User: The target is a DUF3783 domain-containing protein from Ruminococcus.

Target sequence: MEKLLCIAVPDAKSVEAIAARLRIRTVFISPEQYQTPVGTLAGYTKITPQSDMPNTDTLPQEGILVLCEFKNNRMDRLLQALRQNGMQSVYKAILTPSNAGWSIMQLAHALMEERRQMESRHN

Starting minibinder: MASVKEIIEVLREIAKQIRDIYKNYKNGGGLMIMLDELKYIIEVKLEKGEMTLEEAIERVEKAIEILKSKGVETEQLEALLEKLKKLQ

Predicted structure:
């Protein structure tokens, strides 16, 4: 079942409105859940926590959306709606077997590092 | 000199190839920021003149570098990048 995990999003009402229009189920993750593996938060059982990945102490101000079990056309519609509502800078990840064992803090670290690499114009 | 339409068509094909790679990517997680950035370049910034072709090429080069570091086969993307560079 497709599901959108919402972590520290600054405009929760806009995310809820977008998801309702597209008939996407949302789950808002509270701070006490940030050390729980993201696959467990998505409702999977038998998720082994990953202890070896780096983490961060501070979540990004832009927030994080985790896309669970989306078909490609459904994902495209969500991404378009986010851009149309000025939310293109929110961090986005697809739940996969590879990241299911990551905590929210580990996922945030990986997403911020990827954005830093993509936006790098140092020197 | 290449037309803006030609440039956008090559970038659109690059974005399609990255989407196909991302759908099959199983090794390090489903990080979507590269796909979202390339779609944003095509659909908004290049059409509005808010990003140059040189900046778009730099974003594609960075995306390819990241995909390579994750063990992804990037040969088709590299061919499209070279085509995009020839349109400069």
């Amino acid at each position: 079942m497709e599901k959108l995990l919402c972590i520290a999003v600054p405009d929760a009402k806009s995310v809820e409105a977008i998801a309702a229009r597209l008939r996407i189920r949302t789950v808002f993750i509270s701070p006490e859940q940030y050390q729980t593996p993201v696959g467990t938060l998505a409702g999977y059982t038998k998720i082994t926590p990953q202890s070896d990945m780096p983490n961060t102490d501070t979540l990004p101000q832009e927030g994080i959306l985790v896309l669970c079990e989306f078909k490609n056309n459904r994902m495209d519609r969500l991404l378009q709606a986010l851009r149309q509502n000025g939310m293109q800078s929110v961090y986005k990840a697809i739940l996969t077997p590879s990241n299911a064992g990551w905590s929210i803090m580990q996922l945030a670290h990986a997403l911020m590092e990827e954005r830093r690499q993509m936006e790098s114009r140092h020197n | 000199m290449a037309s803006v339409k030609e440039i956008i068509e090559v970038l659109r094909e690059i974005a399609k190839q990255i989407r196909d790679i991302y759908k099959n990517y199983k090794n390090g997680g489903g990080l979507m920021i590269m796909l979202d950035e390339l779609k944003y370049i095509i659909e908004v910034k290049l059409e509005k003149g808010e990003m140059t072709l040189e900046e778009a090429i730099e974003r594609v080069e960075k995306a390819i570098e990241i995909l390579k570091s994750k063990g992804v086969e990037t040969e088709q993307l590299e061919a499209l990048l070279e085509k995009l560079k020839k349109l400069q």

All structures and binding effects here are computed, not measured, and may be mistaken.

With the starting design as the template, true or false: the N27F, I33A mutant would outperform it.

Advisor: False, it is predicted to underperform, so the template stays. Binder Asn27, in a loop, only grazes target Ser98, while Ile33 in helix 2 rests against target Tyr91 and Arg115. The mutant cannot be placed reliably on the target. Alanine may give up useful packing, but the bulky phenylalanine could also be responsible.

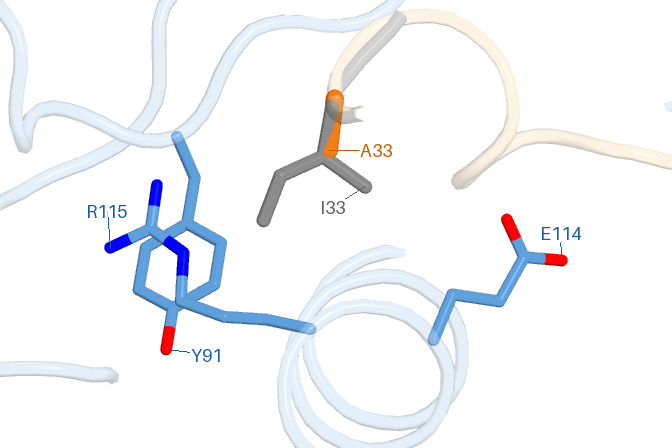
I33A near target Tyr91, Glu114 and Arg115, with the old side chain gray, the new one orange and target residues blue. Throughout, dashed lines are the polar contacts of just the one model drawn; the description keeps to bonds found in a majority of the models.

User: What consequence does M34I have for binding?

Advisor: Essentially none is predicted, and the template keeps Met34. In helix 2, methionine packs against target Met118, and isoleucine reaches both Met118 and Glu114. Elsewhere, binder Lys23 gains a hydrogen bond to target Asn72, while binder Tyr22 and Lys39 lose contacts with target Ile94 and Asp76. Either hydrophobic side chain seems to serve.

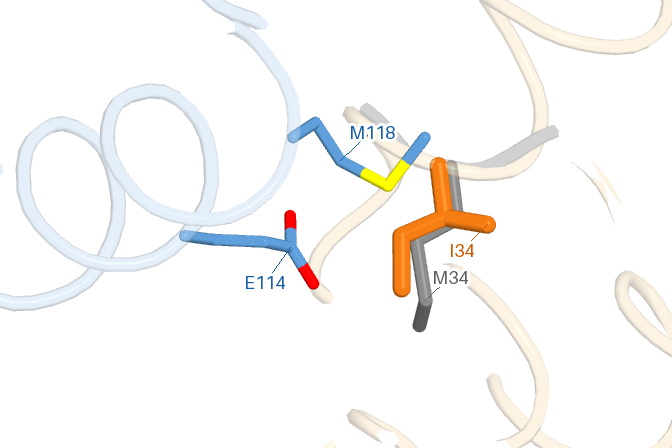
M34I beside target Glu114 and Met118.

User: What is the expected outcome of R19E, R59S and A63L together?

Advisor: Binding is likely impaired, and the template is unchanged. Binder Arg19 in helix 1 forms a salt bridge with target Asp76. In helix 3, Arg59 has no steady partner and Ala63 just brushes target Met118. No dependable pose emerges for the mutant. Glutamate facing Asp76 would turn attraction into repulsion, a plausible cause that this mutant does not isolate.

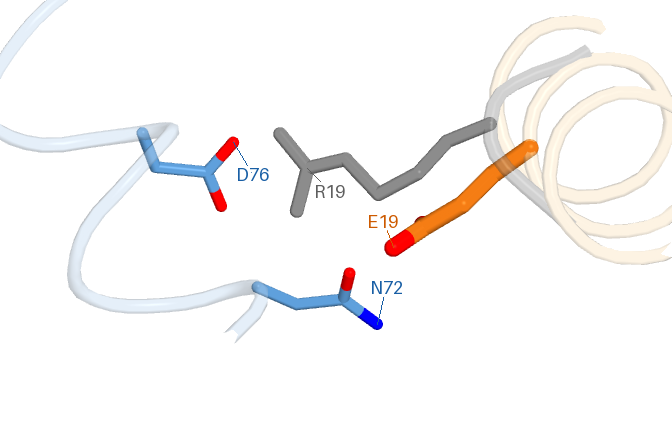
R19E near target Asn72 and Asp76.

User: Is E37I with Y40D neutral for binding?

Advisor: No, it is predicted to be beneficial, and this mutant becomes the template. Both changes lie in helix 2. Binder Glu37 sits near the like charge of target Glu119, whereas Ile37 packs against target Met118. Binder Tyr40 leans on target Arg83, which Asp40 hardly reaches. The binder's loop also gains contacts with target Asn99 and Ala110. Trading repulsion for hydrophobic packing may explain the gain, though the two changes cannot be separated.

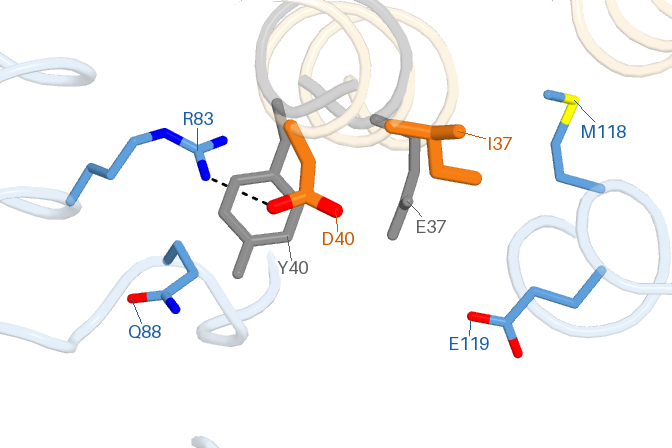
E37I and Y40D with target Arg83, Gln88, Met118 and Glu119.

User: True or false: the D36Y, I66T mutant binds less tightly than the template.

Advisor: True, far less tightly by prediction, so it is dropped. Binder Asp36 in helix 2 makes a salt bridge with target Lys92, and Ile66 in helix 3 lies against target Gln117 and Met118. The mutant's position is uncertain, but losing the charge, the hydrophobic surface or both could account for the result.

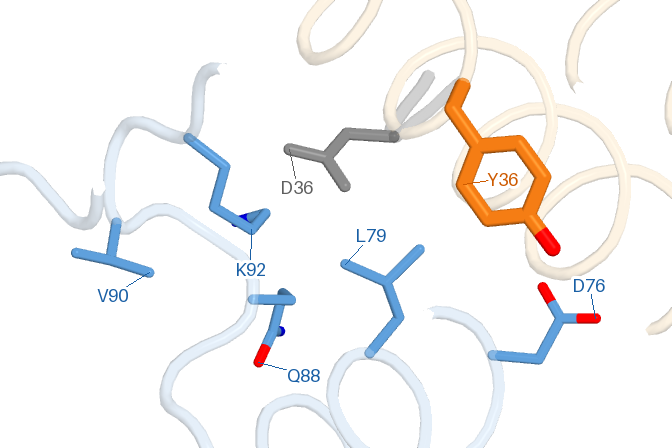
D36Y, laid onto the template's pose, near target Asp76, Leu79 and Lys92.

User: True or false: I33T would outperform the template.

Advisor: True, it is predicted to bind better, and Thr33 joins the template. Binder Ile33 touches target Tyr91, Leu111, Glu114, Arg115 and Met118, while threonine keeps only Glu114 and Arg115. The shrinking contacts do not explain the gain. Perhaps a smaller, polar side chain sits more comfortably beside those charged residues.

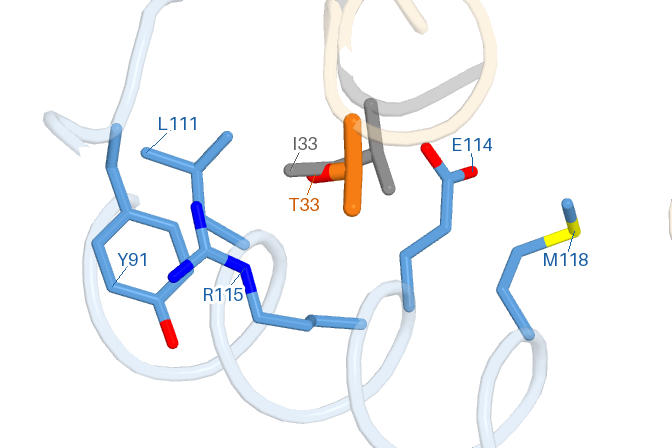
I33T among target Tyr91, Leu111, Glu114, Arg115 and Met118.

User: What do M34L and R59A do to binding?

Advisor: Predicted binding becomes weaker, so the template stands. Binder Leu34 keeps target Met118 but loses Glu114, which Met34 touches in this template. Binder Ala59 removes a like-charge pairing with target Arg121 and skims Met118, while binder Ala63 stops packing there. Lost packing may outweigh the relief from repulsion.

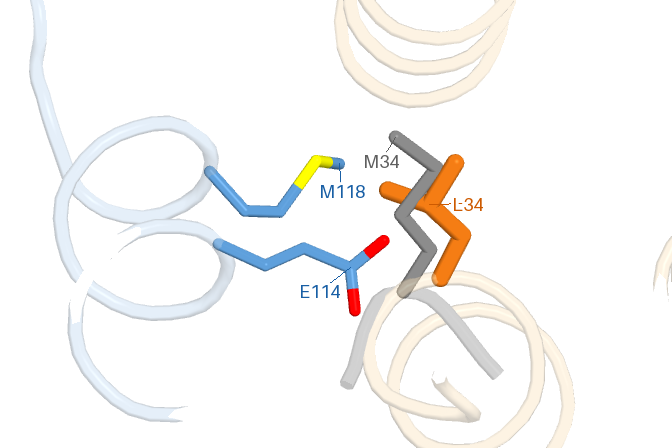
M34L beside target Glu114 and Met118.

User: Give the expected outcome of L31I with T33I.

Advisor: Binding is likely much impaired, and neither is kept. Binder Leu31, in the loop, nestles against target Ala110, Leu111 and Glu114, but Ile31 only grazes Glu114. Binder Ile33 keeps threonine's partners, though it undoes a favorable change. Isoleucine branches nearer the backbone than leucine, which may fit position 31 poorly.

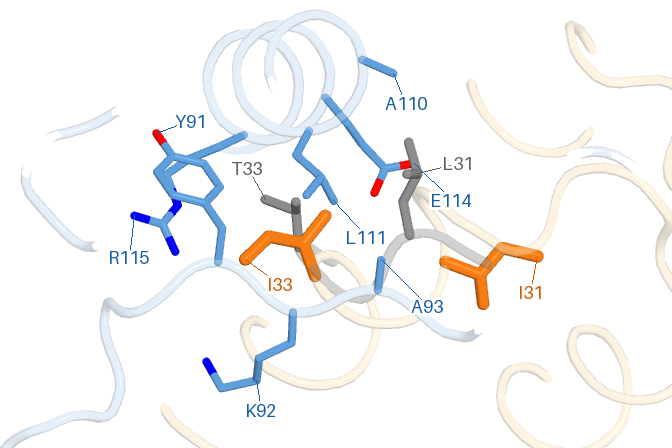
L31I and T33I near target Ala110, Leu111, Glu114 and Arg115.

User: Is N27K a neutral change?

Advisor: Yes, it is predicted to be neutral, and the template retains Asn27. Neither side chain at this binder loop position holds a steady contact with the target, so the added charge probably has little to act on.

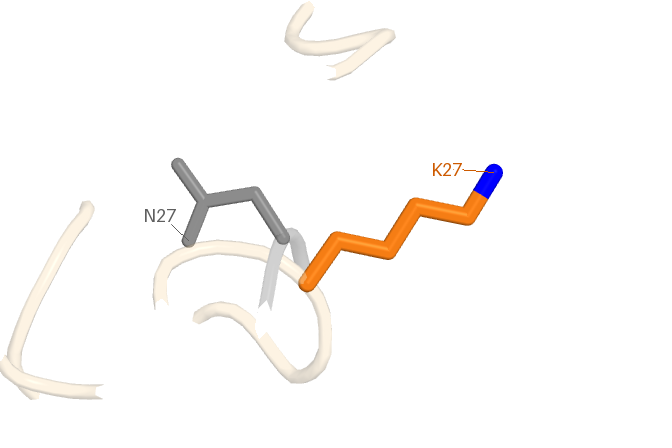
N27K, with no target residue close enough to be drawn.

User: True or false: G30L loosens binding relative to the template.

Advisor: True, modelled binding is far weaker, so Gly30 stays. This binder loop glycine makes a backbone-to-backbone hydrogen bond with target Ile94, whereas leucine merely brushes Ile94 and Glu114. Despite some new loop contacts, binder Gly29 loses its hydrogen bonds to target Ser98 and Asn99. Having no side chain probably lets glycine bring the two backbones together.

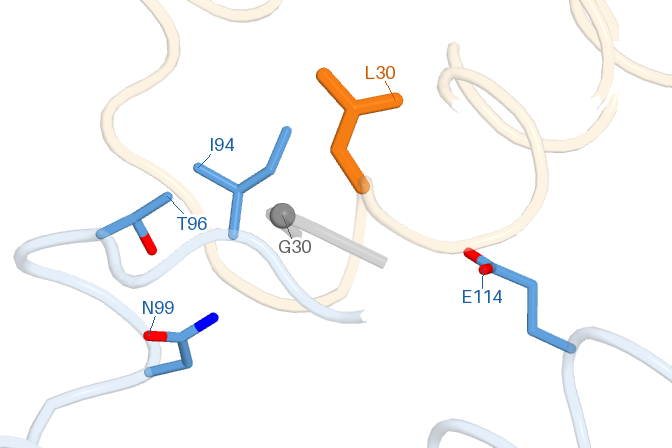
G30L near target Ile94, Thr96, Asn99 and Glu114.

User: True or false: Y25H with A63M would outperform the template.

Advisor: True, by a wide predicted margin, and both enter the template. Binder loop residue 25 skims target Ser98 before and after, and residue 63 packs against target Met118 in both. Binder Tyr22 gains packing with target Glu114, and binder Lys39 a salt bridge with target Asp76. Methionine may cover Met118 more fully than alanine, but neither change is tested alone.

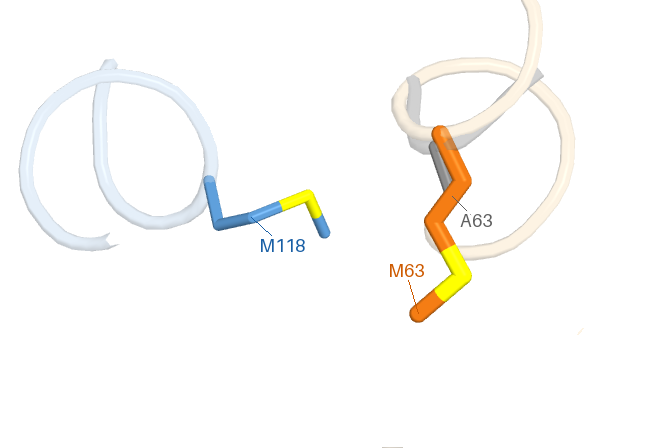
A63M beside target Met118.

User: What consequence do V10E and L31A have?

Advisor: Binding is predicted to become much weaker, and the template holds. Binder Val10 in helix 1 has no lasting target contact, while Leu31 sits against target Ala110, Leu111 and Glu114. The mutant finds no reliable pose. Alanine probably leaves that patch unfilled, although Glu10 might also disturb the binder's fold.

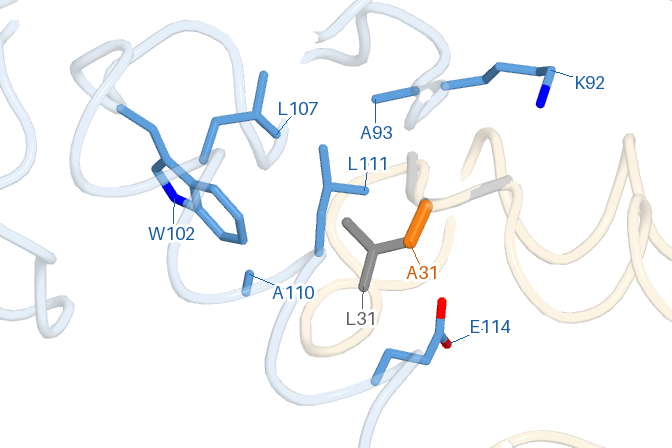
L31A near target Trp102, Leu107, Ala110, Leu111 and Glu114.

User: What is the expected outcome of H25Q with M34S?

Advisor: Binding is likely far poorer, so both are discarded. Binder Gln25 goes beyond histidine's light touch, packing against target Pro97 and forming a backbone hydrogen bond with Ser98. Binder Ser34, however, scarcely reaches methionine's partners, target Glu114 and Met118, and binder Tyr22 loses its packing against Glu114. This suggests that position 34 needs hydrophobic bulk.

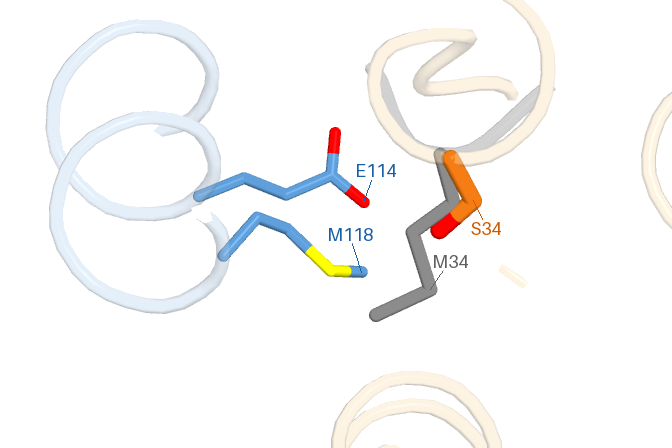
M34S beside target Glu114 and Met118.

User: Are K26P, M32L and M34L neutral as a set?

Advisor: No, they are predicted to help, and this mutant is the new template. Binder loop residue 26 still grazes target Ser98. In helix 2, Leu32 loses target Leu79 but keeps Leu67, Met75, Lys92, Ala93 and Ile94, including the backbone hydrogen bond with Lys92. Binder Leu34 retains target Glu114 and Met118, and binder Arg19, Arg59 and Ile66 gain contacts. Proline might stiffen the loop, but the credit is shared, and M34L also appears in the less favorable pairing with R59A.

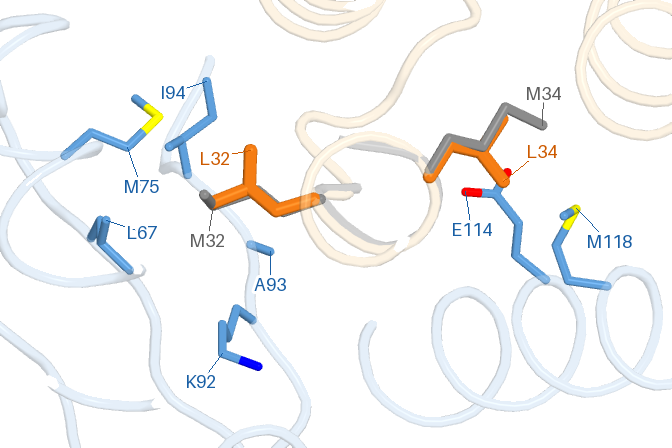
M32L and M34L with target Leu67, Met75, Lys92, Ile94, Glu114 and Met118.

User: True or false: the P26H, L32E mutant binds less tightly than the template.

Advisor: True, the predicted loss is large, and it is set aside. Binder His26 gains a backbone hydrogen bond to target Ser98. Binder Glu32, though, packs only against target Tyr91 and Lys92, giving up leucine's hydrophobic pocket and backbone bond, and binder Gly29 loses its hydrogen bonds. The cost of burying a charge is a likely cause.

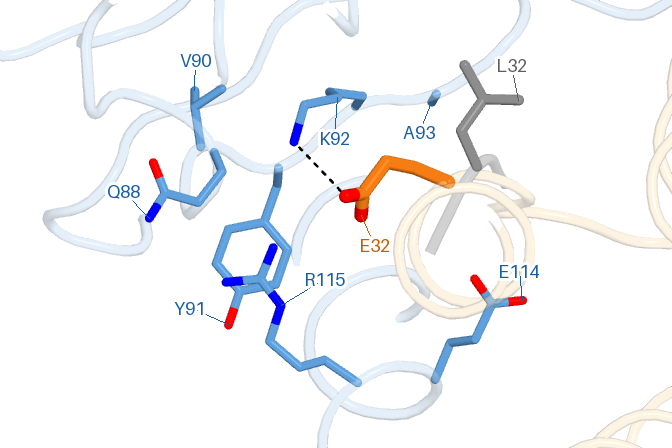
L32E near target Val90, Tyr91, Lys92 and Ala93.

User: True or false: G29S, T33I and L35K together would outperform the template.

Advisor: False, they are expected to underperform badly, so none is kept. Binder Ser29 packs against target Asn99 and Trp102, in place of glycine's backbone hydrogen bonds to Ser98 and Asn99. Binder Ile33 keeps target Arg115 but loses Glu114. In helix 2, Leu35 brushes target Met75 and Leu79, whereas Lys35 packs against Leu79 and pairs with Asp76. Binder Lys39 loses its own bridge to Asp76, so the new one may merely replace it.

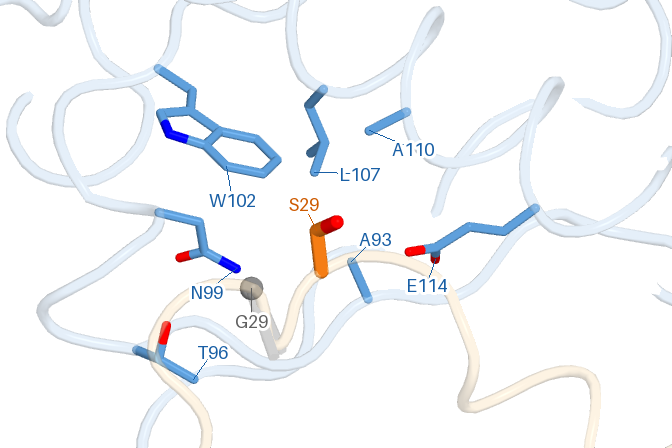
G29S near target Thr96, Asn99 and Trp102.

User: How do P26A, L31A and T33I affect binding?

Advisor: Computed binding becomes much weaker, leaving the template as it is. Binder Ala26 loses a faint contact with target Ser98, and binder Ile33 keeps target Glu114 and Arg115. Binder Ala31 makes only glancing contacts where leucine packs against target Ala110, Leu111 and Glu114. This again suggests that Leu31 matters, although it is never changed alone.

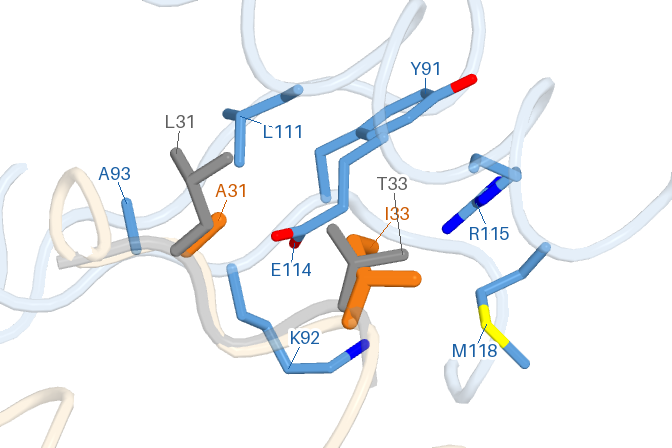
L31A and T33I near target Lys92, Ala93, Leu111, Glu114 and Arg115.

User: Give the expected outcome of R19K, L32F and K70T.

Advisor: Binding is likely greatly impaired, and the template stays. Binder Lys19 keeps target Met75 and Asp76 but loses Asn72. Binder Phe32 retains the backbone bond with target Lys92, yet trades Leu67 and Ala93 for Leu79. In helix 3, Thr70 gives up lysine's salt bridge with target Glu114, and binder Asp36 loses its bridge to target Arg83. A poorly fitting ring and lost charge pairs could both contribute, despite some new hydrogen bonds.

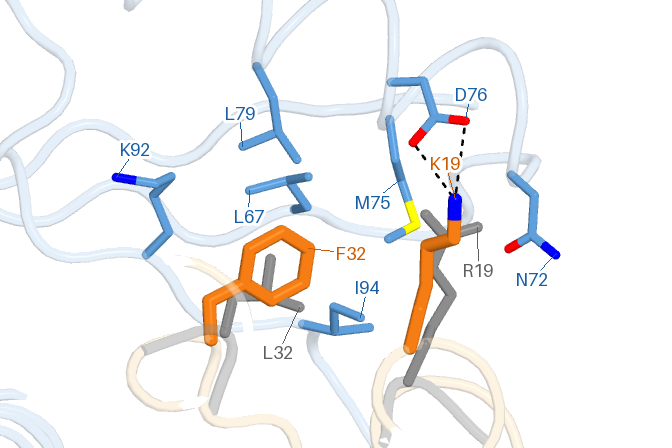
L32F and R19K with target Leu67, Asn72, Met75, Asp76, Leu79 and Lys92.

User: Which design is best overall, and what does this target want from a binder?

Advisor: The best is the current template, predicted to bind far better than the start. It carries Y25H, K26P, M32L, I33T, M34L, E37I, Y40D and A63M.

Final sequence: MASVKEIIEVLREIAKQIRDIYKNHPNGGGLLTLLDILKDIIEVKLEKGEMTLEEAIERVEKMIEILKSKGVETEQLEALLEKLKKLQ

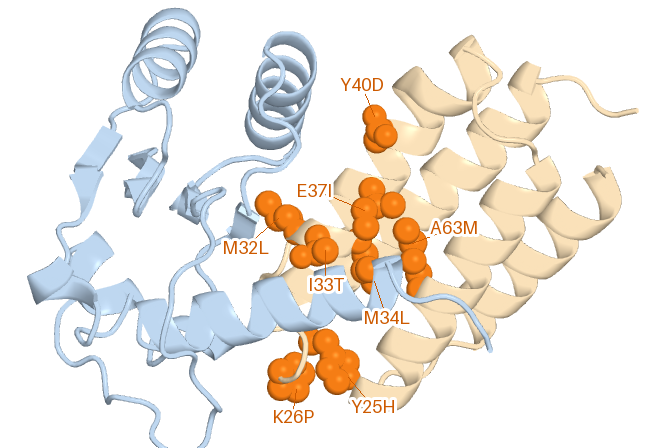
The whole final complex, with the target pale blue, the binder pale orange and side chains that differ from the start as orange spheres.

The predictions favor a binder loop that lies close against the target, with Gly29 hydrogen bonding to target Ser98 and Asn99, and Gly30 to the backbone of target Ile94. They favor leucine at binder position 31, against target Ala110 and Leu111, and leucine or methionine at 32, in the pocket around target Leu67, Met75 and Ile94. At binder position 33, threonine is preferred to isoleucine.

Hydrophobic side chains at binder positions 34, 37, 63 and 66 gather around target Met118. Complementary charges complete the interface: binder Arg19 and Lys39 meet target Asp76, binder Asp36 meets target Arg83 and Lys92, binder Glu43 meets target Arg83, and binder Lys70 meets target Glu114.

The clearest thing to avoid in the binder is bulk at position 30. With less certainty, because the changes come in combinations, the predictions also disfavor replacing Gly29 or Leu31, a charge or aromatic ring at 32, a small polar residue at 34, breaking the salt bridges, and placing acidic side chains opposite target Asp76 or Glu119.